Q: Which surface of the target does this nanobody cover?

The target, an EfeO-type cupredoxin-like domain-containing protein from Nitrospirota: MKGTLGLMCLALVLAIPTRSLSGDAGQAPNALPTEIEVESITVEIRGRMFIPNHVLLHHDQKTVLRFFNHDTELHTVVAKELFFGVNLNVGGNGASEFGPDGLKRVIIPPEGLLEIQFTPARTGTFSYLCDMPGHDMQAVIVVE

The starting nanobody: EVQLVESGGGLVQAGGSLRLSCVASGILLSSDAMAWYRQPPGNERDWVATIHNVNTYYADSVKGRFTVSRDNAKNTLYLQMNSLEPEDTATYYCWDFDDKIWGQGTLVTVSS

This is the structural model for those sequences.
């Protein structure tokens, strides 16, 4: 604990240059490479495809994963293994369905933008899909 | 064994109304997602409406005319169809997202 403080102090030193929001506008810590920002990625849903169909995330990194449904039909996202046992918040346009093991499904209406806020806890490759009938839509999330 | 049985279809004049029912057995309907689909003659099944908890979602072609609802005490999903048009002619199916099952369907024919 105490010894690791040196690394945290180094991280603070590395923020020597306040990039754009130094004290005046930024809520982000004015710090070096350890300036903690939320990792944000948007997956577009169009023509019954996830775009991109490969997403790279990082374990222990606060993440906002967004899905934007451009189709005129409803889509879902099912990613049971990625979200198993993970604390998360779902916001935006749509709905979330929870089961005993965590988030089972999110539902994204036409023109809906849905956000999942979480911190991935495990590394690996995690498949996800839309489980609307007749939709052959699969993609992966890689957590490093 | 889980089953879904649709009923309430029939022949109706354009501008008329029908209420479809989908009775579930082998499961209790819950706040989980369920949907109505329809298959026009010679076409694919098209999404019509979804209910999840208290939230409802509709295809653009039926917004303002159709209402999906659920009565958990009767283990039944409903579709109230108003201002029916000939384009609404189809076999209507209910769908349960968790069990991934269809009912047998109920035919709605809208005559001009």
């Amino acid at each position: 604990m105490k010894g690791t403080l040196g690394l945290m102090c180094l991280a603070l030193v590395l923020a020597i240059p306040t990039r754009s929001l130094s004290g005046d506008a930024g809520q982000a810590p004015n710090a070096l490479p350890t300036e903690i920002e939320v990792e944000s990625i948007t997956v577009e849903i169009r023509g019954r495809m996830f775009i991109p169909n490969h997403v790279l995330l990082h374990h222990d990194q606060k993440t906002v994963l967004r899905f934007f449904n451009h189709d005129t039909e409803l889509h879902t996202v099912v990613a049971k293994e990625l979200f198993f046992g993970v604390n998360l918040n779902v916001g935006g346009n749509g709905a979330s369905e929870f089961g005993p093991d965590g988030l089972k499904r999110v539902i994204i209406p036409p023109e809906g933008l849905l956000e999942i806020q979480f911190t991935p806890a495990r590394t690996g490759t995690f498949s996800y899909l839309c489980d609307m009938p007749g939709h052959d839509m699969q993609a992966v999330i890689v957590v490093e | 064994e889980v089953q879904l049985v649709e009923s309430g279809g029939g022949l109706v004049q354009a501008g008329g109304s029908l209420r479809l029912s989908c009775v579930a057995s082998g499961i209790l309907l819950s706040s989980d997602a369920m949907a109505w689909y329809r298959q026009p003659p010679g076409n694919e099944r098209d999404w019509v409406a979804t209910i999840h908890n208290v939230n409802t979602y509709y295809a653009d072609s039926v917004k303002g005319r159709f209402t999906v609802s659920r009565d958990n005490a009767k283990n039944t999903l409903y579709l109230q169809m108003n201002s029916l048009e000939p384009e609404d002619t189809a076999t209507y199916y209910c769908w349960d997202f968790d069990d991934k099952i269809w009912g047998q369907g109920t035919l709605v024919t809208v005559s001009s």

A: It covers several strands and their neighbouring loops, where the target's nonpolar L74, I107, P109, M132 and P133 lie alongside charged E97, K104, R105 and D131. Numbering runs sequentially along each chain, without an antibody scheme. All structures and binding effects here are computed, and none is measured experimentally.

Q: What does H52F do in the binder's CDR2?

A: Predicted affinity rises. Histidine rests against the target's E97 and I107, and phenylalanine keeps both while reaching A95 and S96. The larger, less polar ring probably covers this stretch of strand more fully. This design becomes the parent for further changes.

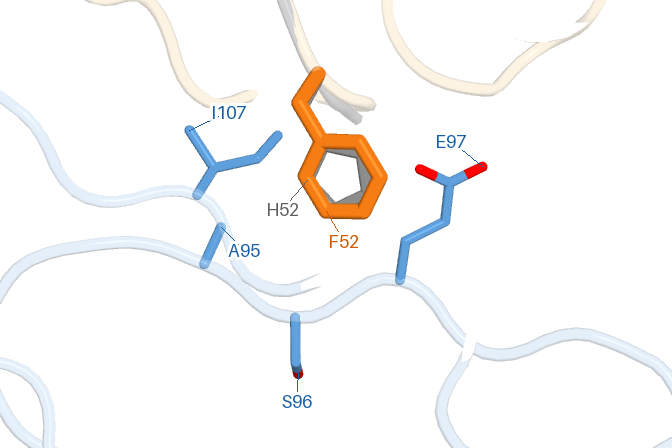
H52F, with the old side chain in gray, the new one in orange, and target A95, S96, E97 and I107 in blue. Here and below, any dashes link polar atoms that lie close in one sampled model; the discussion ignores those that don't recur across predictions.

Q: And T50N, also in CDR2?

A: It is predicted to weaken binding, so T50 stays. Either side chain touches the target's L74, but the binder's F52 shifts toward L74 and leaves target A95, S96 and E97. That loss may outweigh the contacts that binder F97 gains with target D131 and P133.

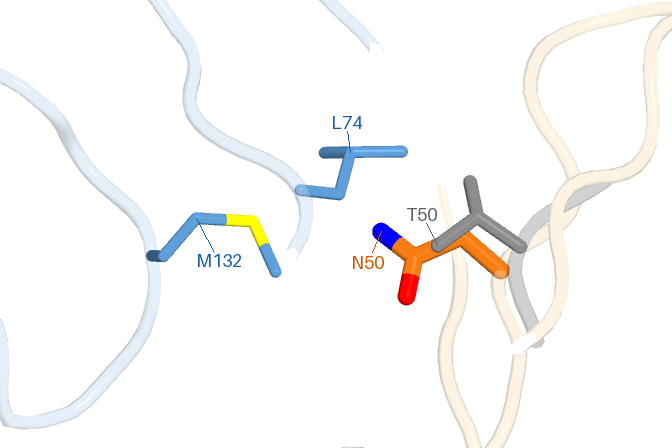
T50N beside target L74 and M132.

Q: How does F97A fare in CDR3?

A: Predicted affinity falls sharply. Phenylalanine lies against the target's M132, whereas alanine only grazes R105. A methyl group seems too small to cover the nonpolar methionine, and the parent keeps F97.

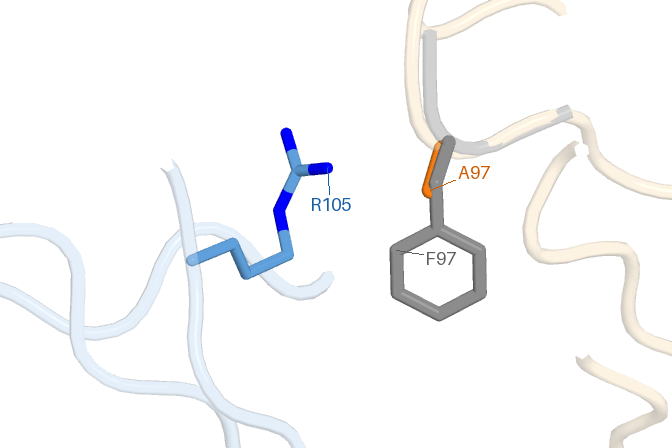
F97A near target R105, with the old binder laid onto the new pose.

Q: What about Y57N in CDR2?

A: This change is predicted to be strongly deleterious and is dropped. Tyrosine spans the target's L74, G94, I107 and P109, but asparagine reaches only L74, suggesting that this patch needs a broad nonpolar face. Elsewhere, binder K100 loses its salt bridge to target D131, while binder N55 and F97 gain contacts with target A95 and D131, respectively.

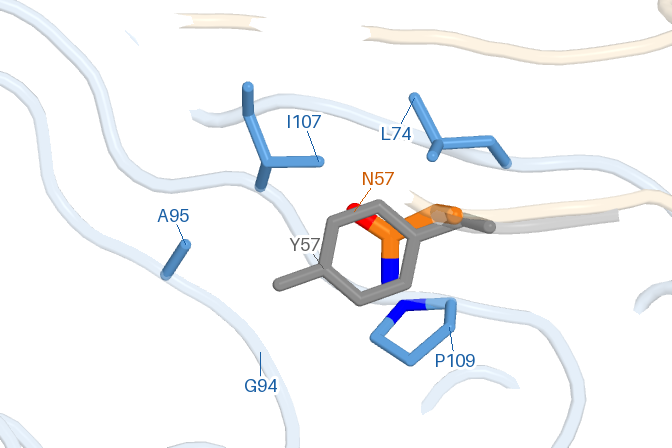
Y57N with target L74, G94, A95, I107 and P109.

Q: What happens with A33G/F52I/Y57F, across CDR1 and CDR2?

A: Together they are predicted to be neutral, so the parent stands. Glycine gives up alanine's faint contact with target E97, and isoleucine retains E97 and I107 but loses A95 and S96. Meanwhile, the binder's F57 and N55 both pick up target A95. Gains and losses may cancel, though this design cannot separate them.

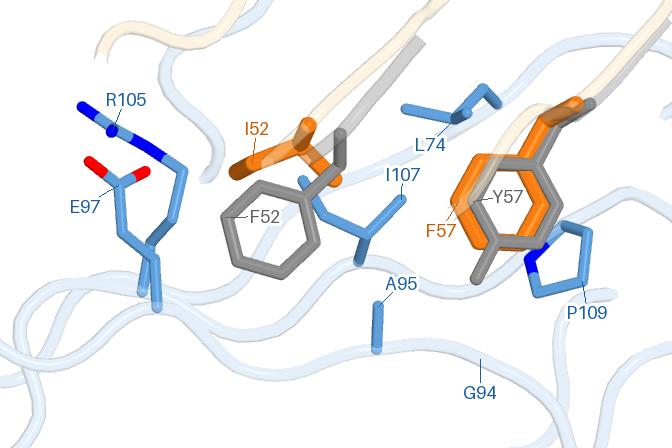
Y57F and F52I among target L74, A95, E97, I107 and P109.

Q: And Y57F alone?

A: It is predicted to strengthen binding, and joins H52F in the parent. Without its hydroxyl, the ring keeps all of tyrosine's partners and adds target A95, which binder N55 now touches too. A purely nonpolar ring appears to suit this patch. By comparison, A33G, F52I or both probably offset this benefit in the previous design.

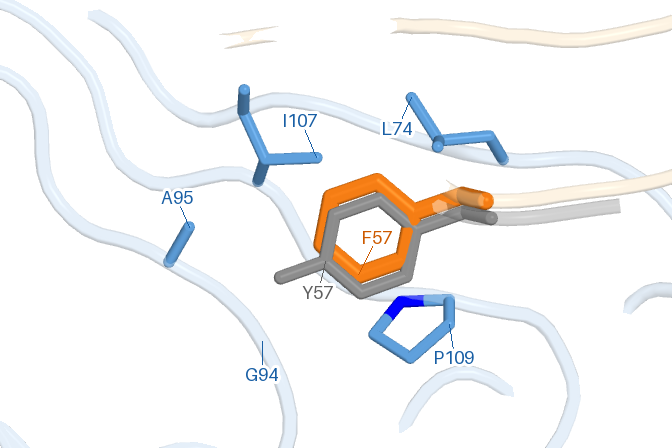
Y57F against target L74, G94, A95, I107 and P109.

Q: What does F57R do at that same position?

A: Predicted affinity falls steeply, and F57 stays. The binder cannot be placed reliably, so arginine's contacts are unknown. A flexible, charged chain is plausibly a poor substitute for a ring lying across target L74, I107 and P109.

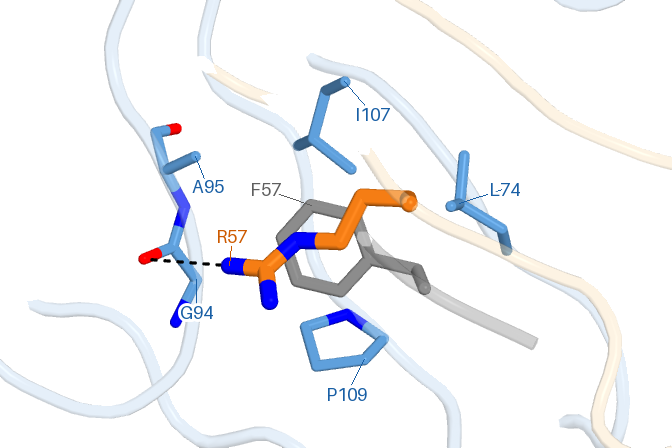
F57R with target L74, G94, A95, I107 and P109.

Q: How about D98Y in CDR3?

A: It is predicted to weaken binding greatly. Aspartate forms salt bridges with the target's K104 and R105, while tyrosine merely brushes K104. Those charge pairs apparently matter more than relieving the repulsion between aspartate and nearby target E97. The parent retains D98.

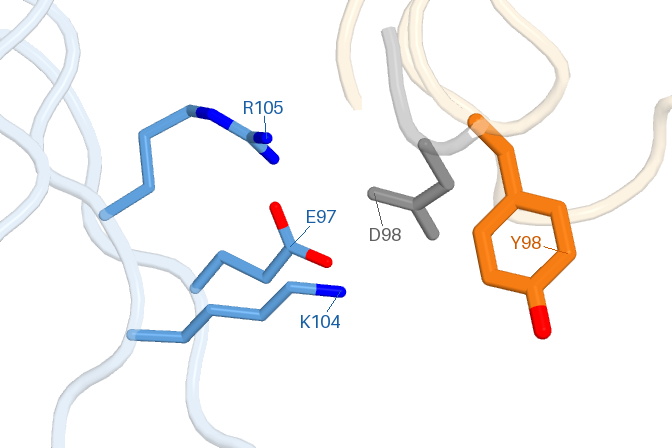
D98Y beside target E97, K104 and R105.

Q: What comes of W95K, also in CDR3?

A: A large fall in predicted affinity, so the change is discarded. Tryptophan sits against the target's P133, whereas lysine finds no lasting contact, and the binder adopts a different pose. Aromatic faces pair well with proline rings, and this pair may help set the binder's orientation.

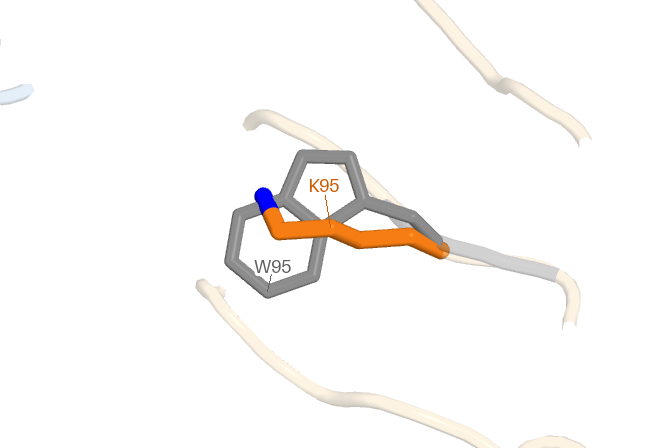
W95K, with the old binder superimposed on the new pose.

Q: What is the effect of F97Y in that loop?

A: It is predicted to be deleterious, leaving the parent as it is. There, F97 touches the target's R105 and M132, and tyrosine keeps only M132. The added hydroxyl may be awkward to accommodate, through either its bulk or its polarity.

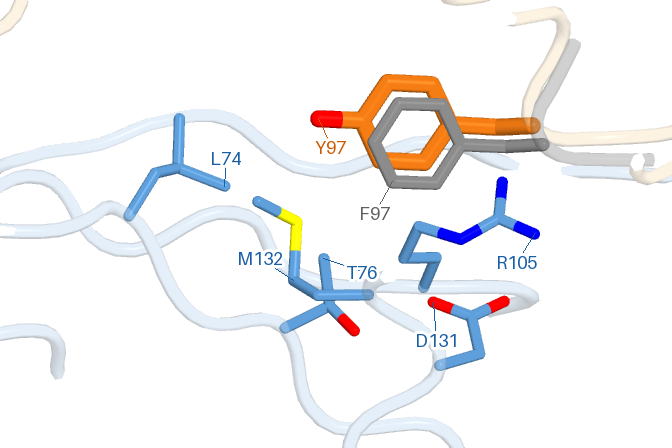
F97Y among target L74, T76, R105, D131 and M132.

Q: And the CDR3 combination W95V/F97W/D98Q?

A: Predicted affinity falls a long way, and none of these changes is kept. In the parent, W95 meets target P133, F97 meets R105 and M132, and D98 pairs with K104 and R105. The new design has no trustworthy pose to compare. Losing a ring, adding bulk and removing a charge could each contribute.

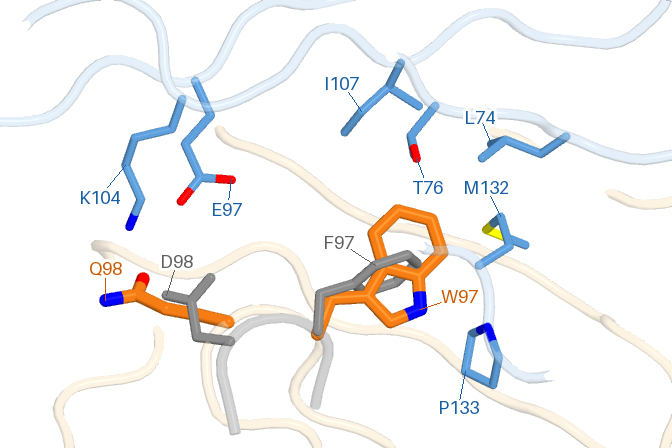
F97W and D98Q with target residues including E97, K104, M132 and P133.

Q: What does A33L do in CDR1?

A: The change is predicted to be beneficial, and it enters the parent. Alanine only skims the target's E97, R105 and I107, while leucine settles against R105 and I107, probably filling spare room with nonpolar surface. Binder F97 also gains target D131 and P133. Binder K100 loses its salt bridge to D131, but also moves away from the like charge of target R105.

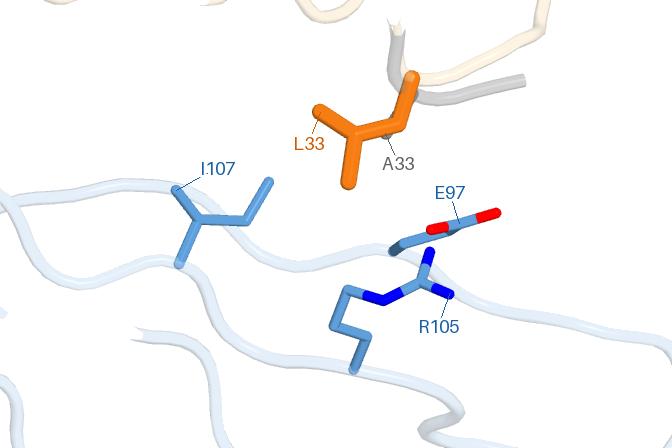
A33L next to target E97, R105 and I107.

Q: How does L29I/N53E/F97L fare, with a change in each CDR?

A: Predicted affinity rises, making this the new parent. Positions 29 and 53 have no stable target contact before or after. At 97, leucine keeps target D131 and M132 and trades P133 for R105. Binder L33 loses target R105, and framework W47 loses target M132. These contacts do not clearly explain the gain, and no single change can take the credit.

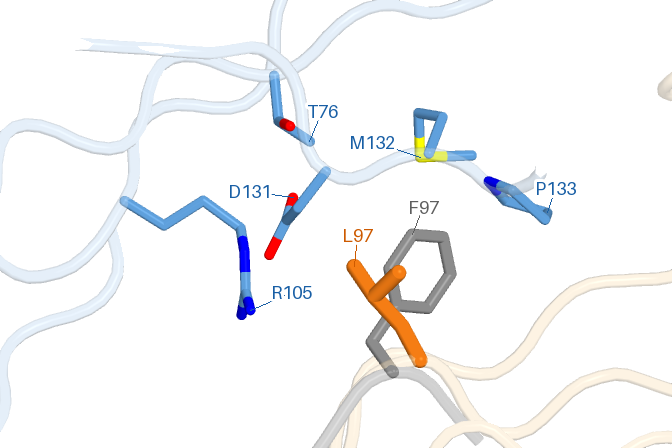
F97L with target T76, R105, D131, M132 and P133.

Q: What about F57D, back in CDR2?

A: It is predicted to weaken binding severely, so the phenylalanine remains. No dependable pose emerges for the aspartate design. A short, charged side chain presumably cannot replace the ring's coverage of target L74, G94, A95, I107 and P109, in line with the asparagine and arginine results.

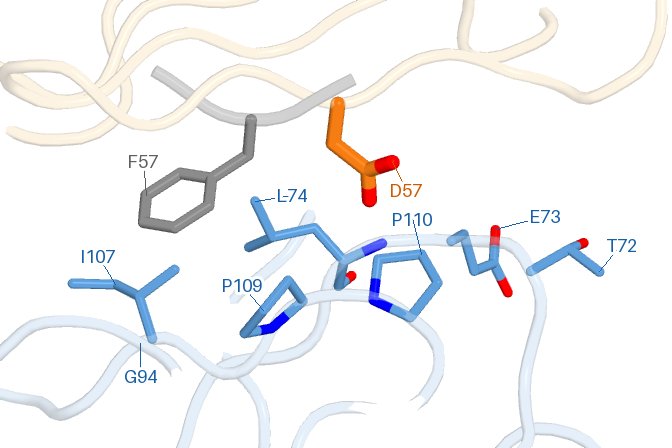
F57D near target residues including E73, L74, I107 and P109.

Q: And D98E in CDR3?

A: Predicted affinity is essentially unchanged, and the parent keeps D98. Glutamate still pairs with target K104 and still lies near E97, but the bridge to R105 goes, as does binder L97's contact with target M132. Set beside D98Y, this suggests that a negative charge reaching K104 matters more than exact side-chain length.

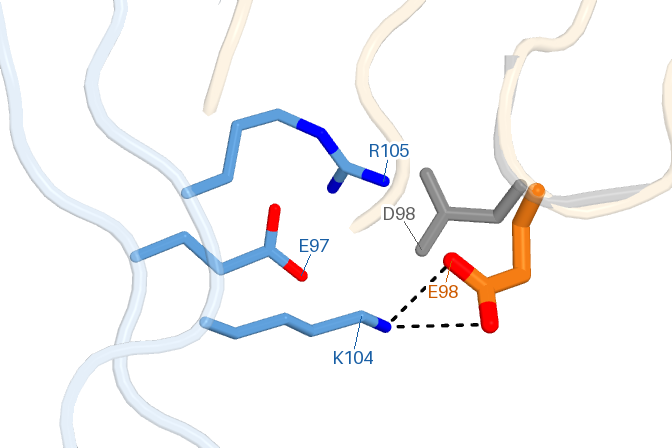
D98E beside target E97, K104 and R105.

Q: What does W95P do in the same loop?

A: It is predicted to be highly deleterious and is not carried forward. Proline loses tryptophan's contact with target P133 and makes no steady replacement. Binder L97 moves onto P133, abandoning target R105, D131 and M132. As with lysine, the missing aromatic face is a likely cause, and proline may also distort the backbone.

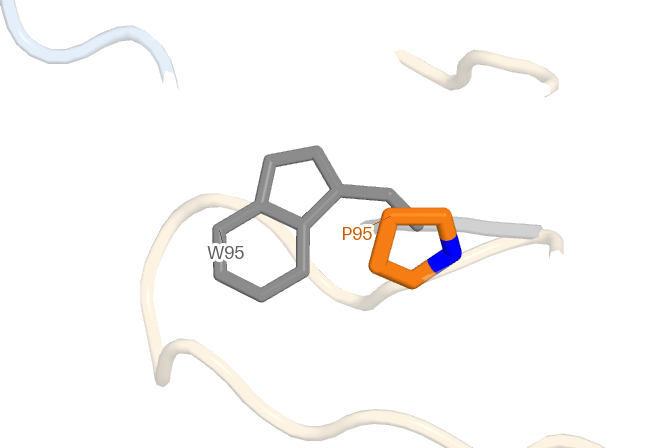
W95P, with the old binder overlaid on the new pose.

Q: Which design comes out best overall?

A: The one carrying L29I/A33L/H52F/N53E/Y57F/F97L. Its predicted affinity is far above that of the starting nanobody, and its interface is modelled with confidence.

Its sequence: EVQLVESGGGLVQAGGSLRLSCVASGILISSDLMAWYRQPPGNERDWVATIFEVNTFYADSVKGRFTVSRDNAKNTLYLQMNSLEPEDTATYYCWDLDDKIWGQGTLVTVSS

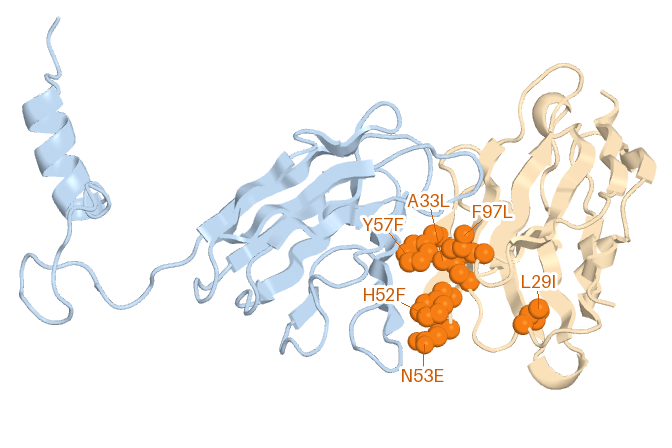
The whole final complex, with the target in pale blue, the binder in pale orange, and side chains that differ from the start as orange spheres.

Q: What does this target want from a binder?

A: The predictions favor nonpolar coverage around the target's I107: phenylalanine at binder position 57, extending over L74 and P109, phenylalanine at 52, and leucine at 33. Threonine is preferred to asparagine at 50, beside target L74.

In CDR3, they favor tryptophan at 95 against target P133, which framework Y37 and W102 also touch. Position 97 suits a sizeable nonpolar side chain against target M132, either phenylalanine or leucine, although leucine appears only alongside other changes. Position 98 suits either acidic residue, facing target K104.

They argue against charged or small polar residues at 57, alanine or tyrosine at 97, and giving up the ring at 95 or the negative charge at 98.